# Side-chain swaps in a nanobody against a LysM protein

The target is the LysM peptidoglycan-binding domain-containing protein from a Clostridiales bacterium.

Target sequence: MLEKRSAKFHRVEKGQTLADIAAYYSTSVYLLVKENGLKCPIFVGQVLIVPKERGNLYVVKEGDTKTLLCGSAERYEKLNGKSFYIGMRVLLQ

Starting nanobody, numbered sequentially along the chain: QVQLVESGGGLVQAGGSLRLSCAASGSISSINVMGWYRQAPGKQRELVAAIASTGTTDYADSVKGRFTISRDNAKNTVYLQMNSLKPGDTAVYYCNLLVRSSGRGYNYWGQGTQVTVSS

The two are predicted to dock like this:
């Protein structure tokens, strides 16, 4: 259902990780953590705000840079934070 | 810094009612979710009810039809009306405030208020 993916709030379901939730809403784990002030592991039933920034998710490959993917390191970091490594799933916008 | 103060807990007989209140002090943005979670001894914390600044509510299945969450935005206060209480509702009830401001989220928890339902 495309309507669920446009939701503003998400209730954590059994077995979901932050990565699962971020992937479902086409956003980054960084934004999900940042916009919810998450400092502890999520738990079943916890209500989260879904980030407004959504787009294409991409897995970093050898030779990629923040600038090549997002136009600048600043734009990359606004969406994904400072972490960057091969195999990382990142939000492109 | 925001502080949350719960009140309204106590001891009540099964079938009775209680009304919980949680007042948030400090600056609150317009984007927020307030709610109640509970934890009984030996059990994991669980959602009871949540209400977003938009008015959208969410309830645990176990309390639907018996509990009503509401909020007074002018006072930054959330209420939980608990009717038809059962011994299984016995727990510490925690108020939660999730605020998003300028792309950053802040998650606040109260100290908890005890609700005890006797048979």

All structures and binding effects described here come from computation, and none has been measured at the bench.

## V99->A/S101->R

This variant is far inferior by the score to the starting design, our first incumbent. Neither CDR3 residue has a steady target partner, yet the swapped nanobody cannot be placed with confidence. Lost contacts don't explain that, though a change in loop shape might.

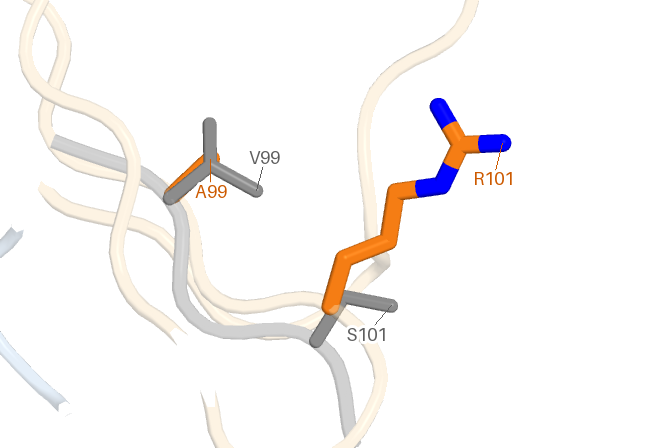
V99->A/S101->R, with old side chains gray and new ones orange; target residues, blue in close-ups, are too distant to appear here. Here and below, any dashes link polar atoms that lie close in one sampled model; a bond that most other predictions lack is treated as absent in the text.

## Y59->I/L98->G

The pair is predicted to destabilize the complex greatly. Y59 in CDR2 only grazes target R11, whereas L98 in CDR3 rests against target N36, L48 and I49. No reliable pose remains. Stripping away the leucine's greasy surface is the likelier cause, although the swaps aren't separated.

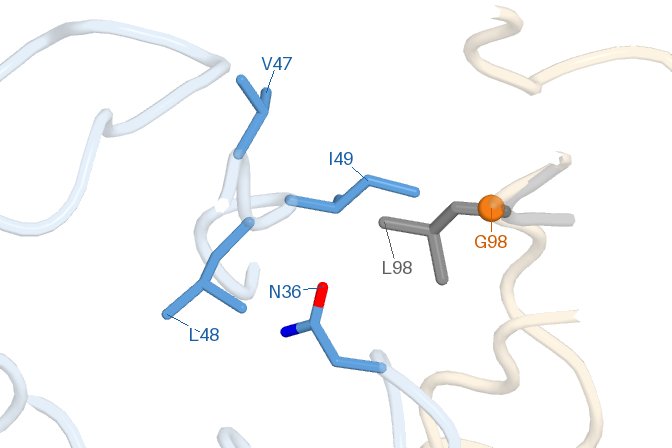
L98->G laid onto the incumbent's pose, with target N36, V47, L48 and I49.

## Y59->K/G105->W

This variant is expected to be a much weaker binder. Y59 is peripheral, but G105 in CDR3 makes main-chain hydrogen bonds with the backbone of target K34 and G37. So close an approach may leave no room for an indole, and the variant finds no convincing placement.

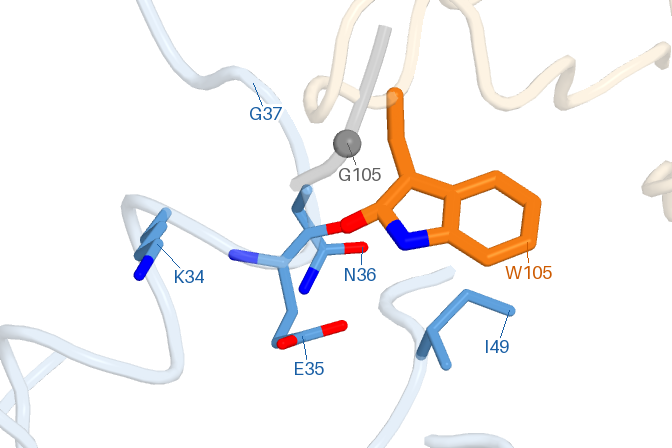
G105->W beside target K34, E35, N36, G37 and I49.

## A52->G/Y59->A

The result is inferior by the score. A52 in CDR2 sits against target F9, which glycine hardly reaches, while position 59 still just brushes target R11. Binder R100 also stops packing against target E35. Even a methyl group may be useful cover for the F9 ring.

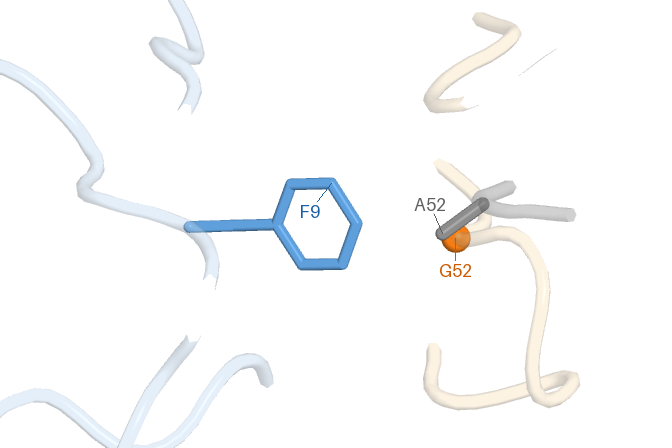
A52->G next to target F9.

## R100->L/N107->G

These CDR3 swaps are predicted to destabilize the complex severely. R100 makes a salt bridge with target E35, lies against I49 and hydrogen-bonds to the V50 backbone, while N107 bonds to the backbone of target N36. Neither replacement has a polar side chain to do those jobs, which may be why the pose becomes uncertain.

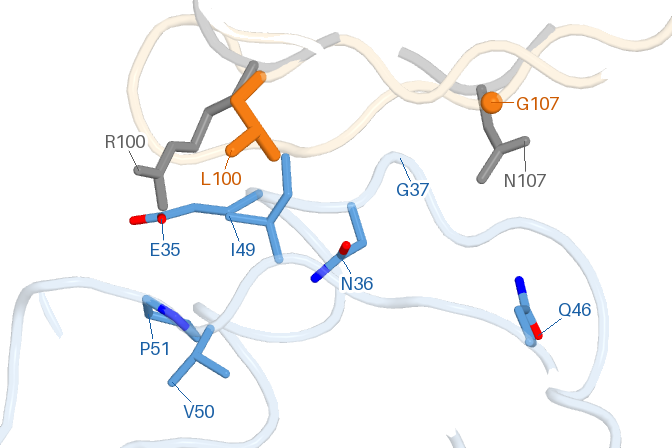
R100->L/N107->G laid onto the incumbent's pose, with target residues including E35, N36, I49 and V50.

## G103->W

Tryptophan here is expected to give a weaker binder. Like the glycine, it only skims target K34 and E35, and nearby binder G105 loses its backbone bond to target G37. The bulk seems to disturb CDR3 without buying any packing.

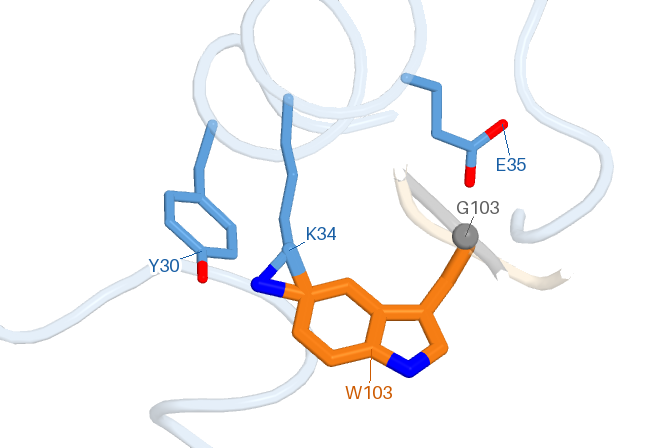
G103->W near target Y30, K34 and E35.

## G103->P

Proline is far inferior by the score, and leaves no dependable pose. G103 has little target contact to lose, so I suspect the backbone: this loop may need conformations that are easy for glycine, harder for tryptophan and out of reach for proline.

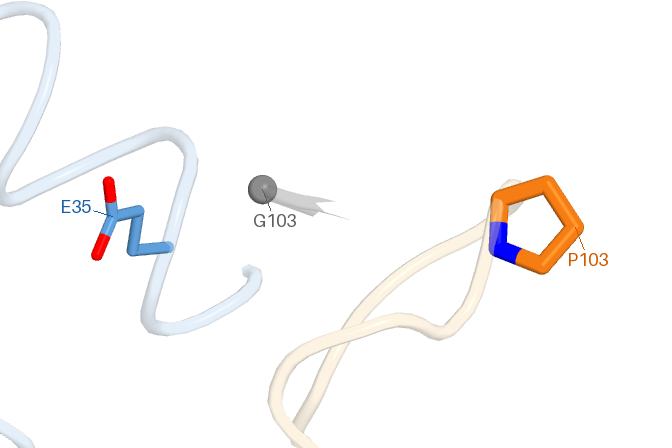
G103->P laid onto the incumbent's pose, near target E35.

## V33->W/R104->Q

This pair is predicted to destabilize the complex. Binder V33 in CDR1 leans on target F9, and R104 in CDR3 scarcely meets target K34 and E35. The new contacts are too uncertain to read, but tryptophan could be oversized for the valine's place.

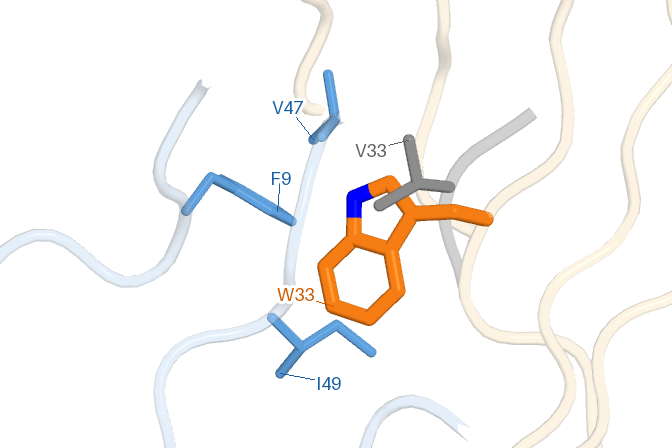
V33->W with target F9, V47 and I49.

## L98->G/G105->S

We expect a much weaker binder from this variant, which has no well-defined pose. It removes the leucine's packing against target N36, L48 and I49 and adds a side chain where the two backbones meet. Either could be responsible.

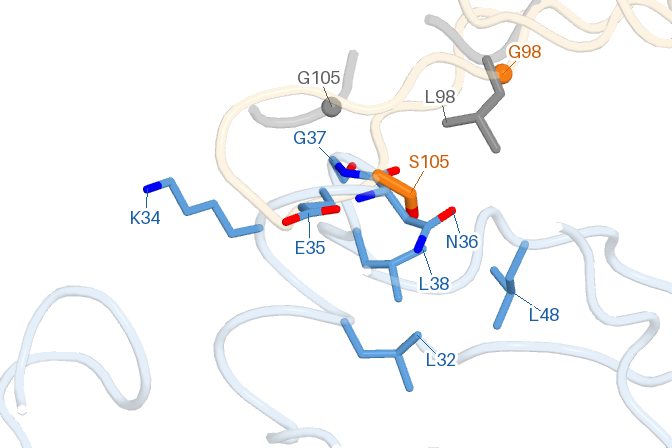
L98->G/G105->S laid onto the incumbent's pose, with target residues including K34, N36, G37 and L48.

## R100->K/G105->N

Together these swaps are far inferior by the score. Lysine keeps the charge facing target E35 but lacks arginine's reach, and asparagine may crowd the backbone contact with target K34 and G37. No trustworthy pose emerges, and neither swap is kept.

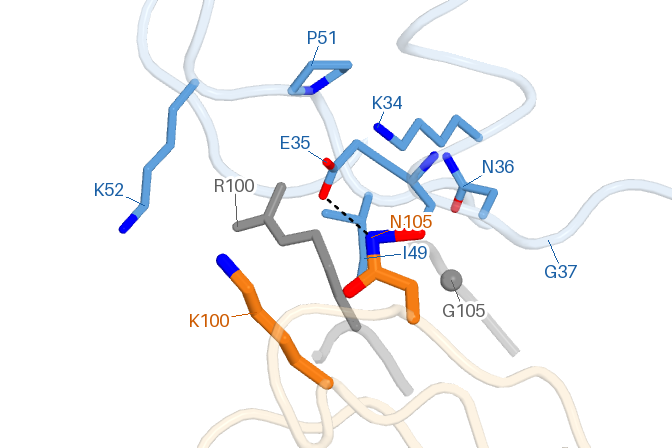
R100->K/G105->N with target residues including K34, E35, G37 and K52.

## L98->I/R104->Q

This variant is superior by the score and becomes the incumbent. I98 keeps target N36 and I49 while giving up L48. Where arginine makes only glancing contact, Q104 packs against target K34 and hydrogen-bonds to its backbone. Binder N107 gains packing with target G37, although G105 loses its bond there.

A neutral amide plausibly suits a lysine neighbour better than another positive charge does. Still, neither swap is tested alone, and R104->Q also appears in the unfavourable pairing with V33->W.

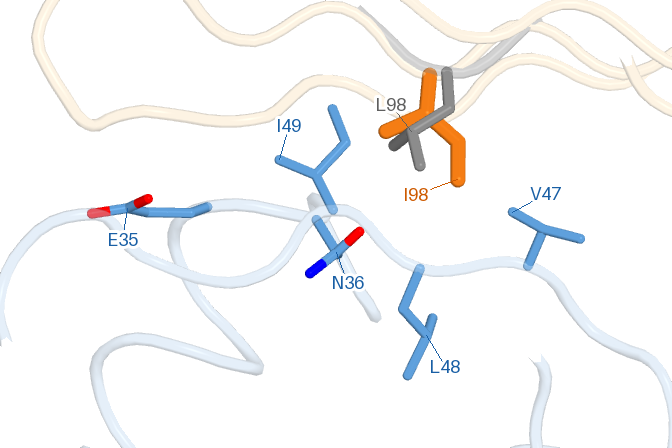
L98->I among target E35, N36, V47, L48 and I49.

## G105->K/Y106->I

Relative to the L98->I/R104->Q incumbent, this pair is predicted to destabilize the complex greatly. G105 still bonds to the backbone of target K34, and Y106 lightly touches target G37. The variant cannot be placed reliably, consistent with a need for glycine at 105.

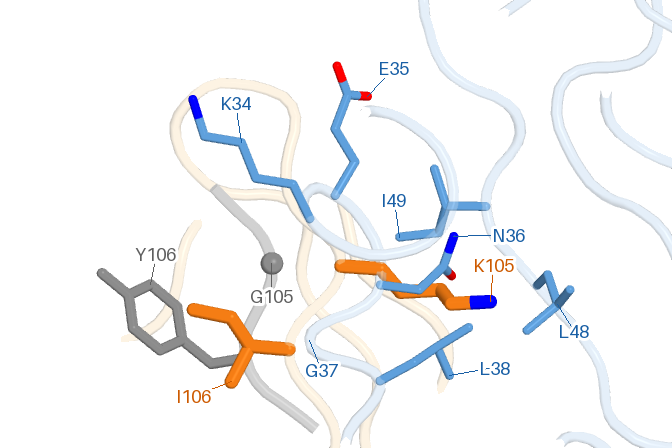
G105->K/Y106->I laid onto the incumbent's pose, with target residues including K34, N36 and G37.

## A50->L/G105->H

This is expected to be a far weaker binder, with no clear pose. A50 in CDR2 just reaches target V47, and leucine may overfill that space. Histidine may equally disrupt the close approach of G105 to target K34.

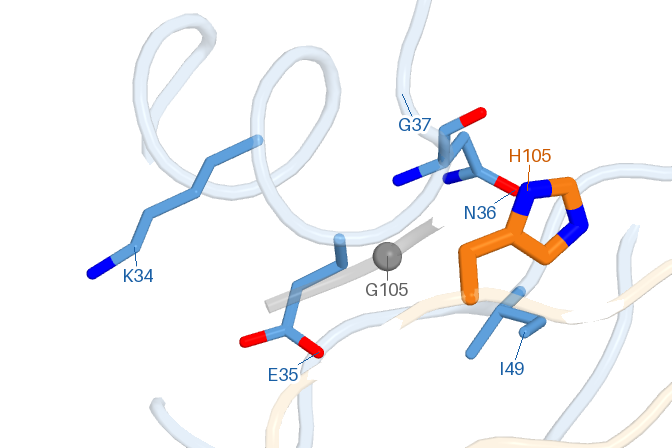
G105->H beside target K34, E35, N36, G37 and I49.

## N107->Y

This single swap is far inferior by the score. The compact asparagine bonds to the backbone of target N36 and nestles against G37. A long aromatic side chain probably cannot reproduce that geometry, and the binding mode becomes uncertain.

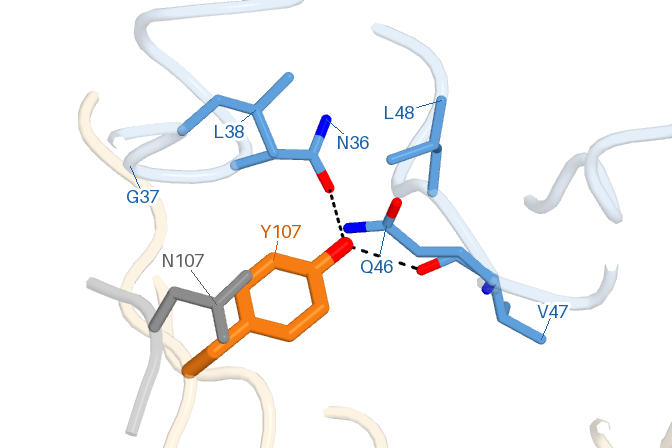
N107->Y with target residues including N36, G37 and L38.

## N32->R

Arginine is predicted to stabilize the complex, and this variant takes over as incumbent. N32 in CDR1 merely grazes target F9, whereas R32 forms a salt bridge with target E35 and lies along I49. A charged tip on a long aliphatic stem seems well matched to an acid beside a hydrophobic patch. Elsewhere, the backbone of binder Y59 gains a hydrogen bond to target R11, and R100 loses its packing against E35 while keeping the salt bridge.

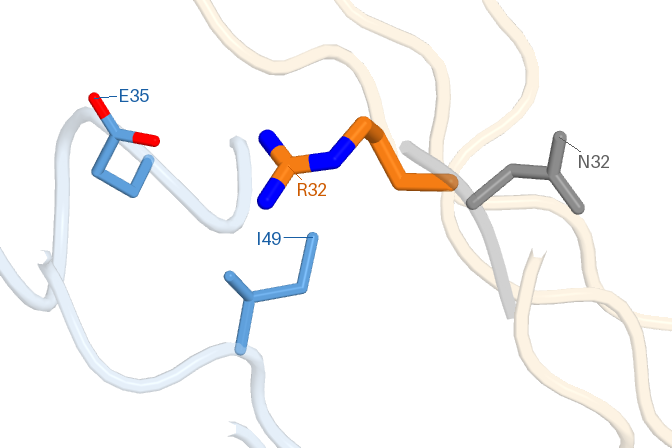
N32->R with target E35 and I49.

## I98->F/G105->A

The variant is expected to bind much more weakly, and its pose is unresolved. Phenylalanine may be too large where I98 meets target I49, or even a methyl at 105 may upset the backbone bond to target K34.

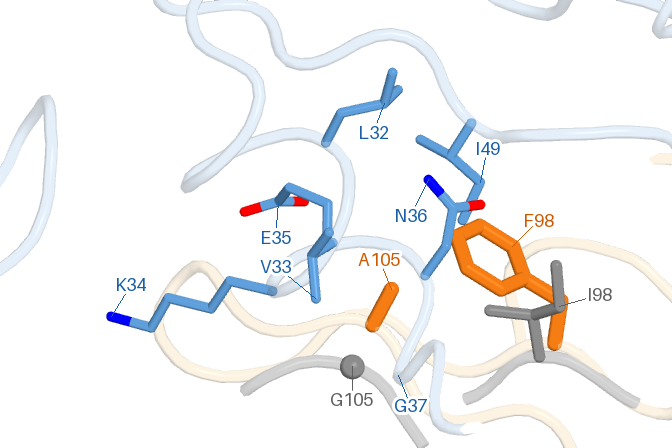
I98->F/G105->A laid onto the incumbent's pose, with target residues including K34, N36, G37 and I49.

## R100->H/N107->H

Two histidines are predicted to destabilize the complex sharply, leaving no credible placement. Short and mostly neutral, histidine is probably a poor substitute in the salt bridge to target E35. Its ring may also fit badly where N107 meets target N36 and G37.

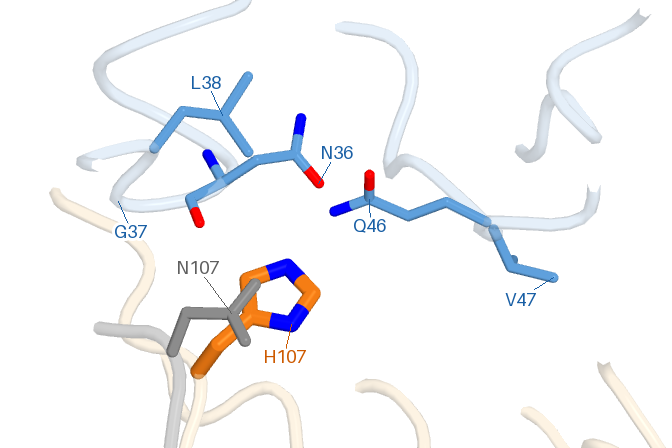
N107->H with target N36, G37, L38, Q46 and V47.

## Y106->S

Serine is inferior by the score. The tyrosine only brushes target G37, and serine does little more with N36 and G37. The contacts don't account for the loss; perhaps the ring supports CDR3 itself.

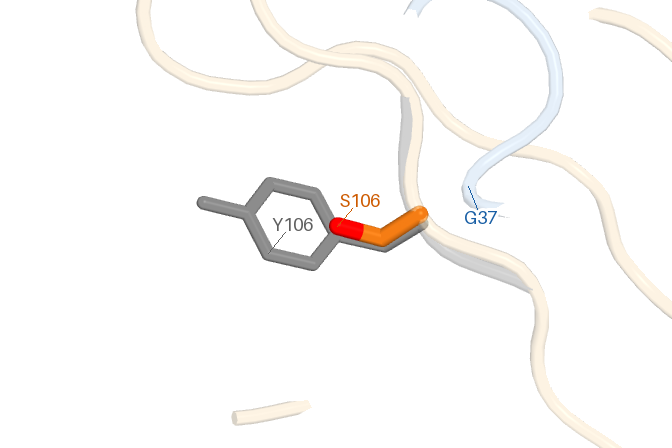
Y106->S near target G37.

## N32->R/L98->I/R104->Q and what the target wants

The best design carries these three swaps. It is far superior to the start by the score, though its predicted interface is only moderately confident.

Final sequence: QVQLVESGGGLVQAGGSLRLSCAASGSISSIRVMGWYRQAPGKQRELVAAIASTGTTDYADSVKGRFTISRDNAKNTVYLQMNSLKPGDTAVYYCNLIVRSSGQGYNYWGQGTQVTVSS

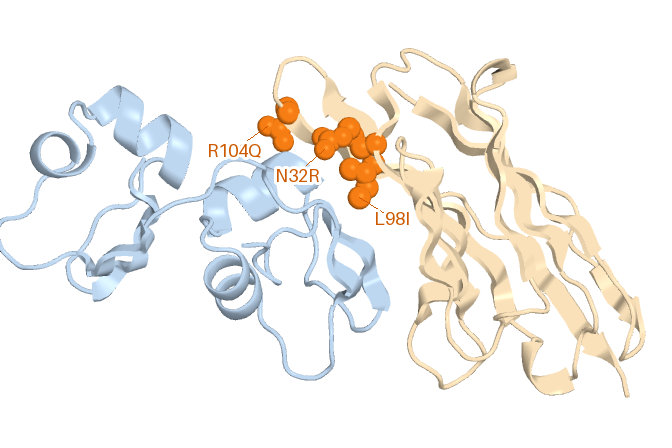
The whole final complex, with the target pale blue, the binder pale orange and the side chains from N32->R/L98->I/R104->Q as orange spheres.

The predictions favor modest aliphatic side chains over the target's hydrophobic strand residues: binder V33 and A52 on F9, A50 on V47, and V33 and I98 on I49. The framework extends this surface, with Y37, R45 and W109 against target F43, L47 against target R11, G45 and V47, and Y37 bonding to the V47 backbone. No variant tests those framework positions.

They also favor complementary charges, with binder R32 and R100 on target E35 and binder D58 on target R11. Along the target backbone at K34 and N36, the preferred partners are the neutral Q104, G105 and N107.

The clearest things to avoid, from single swaps, are tryptophan or proline at binder position 103, serine at 106 and tyrosine at 107. The predictions also argue against replacing G105 or R100, or putting glycine or phenylalanine at 98. Every such variant fares far worse, although each carries a second swap that could share the blame.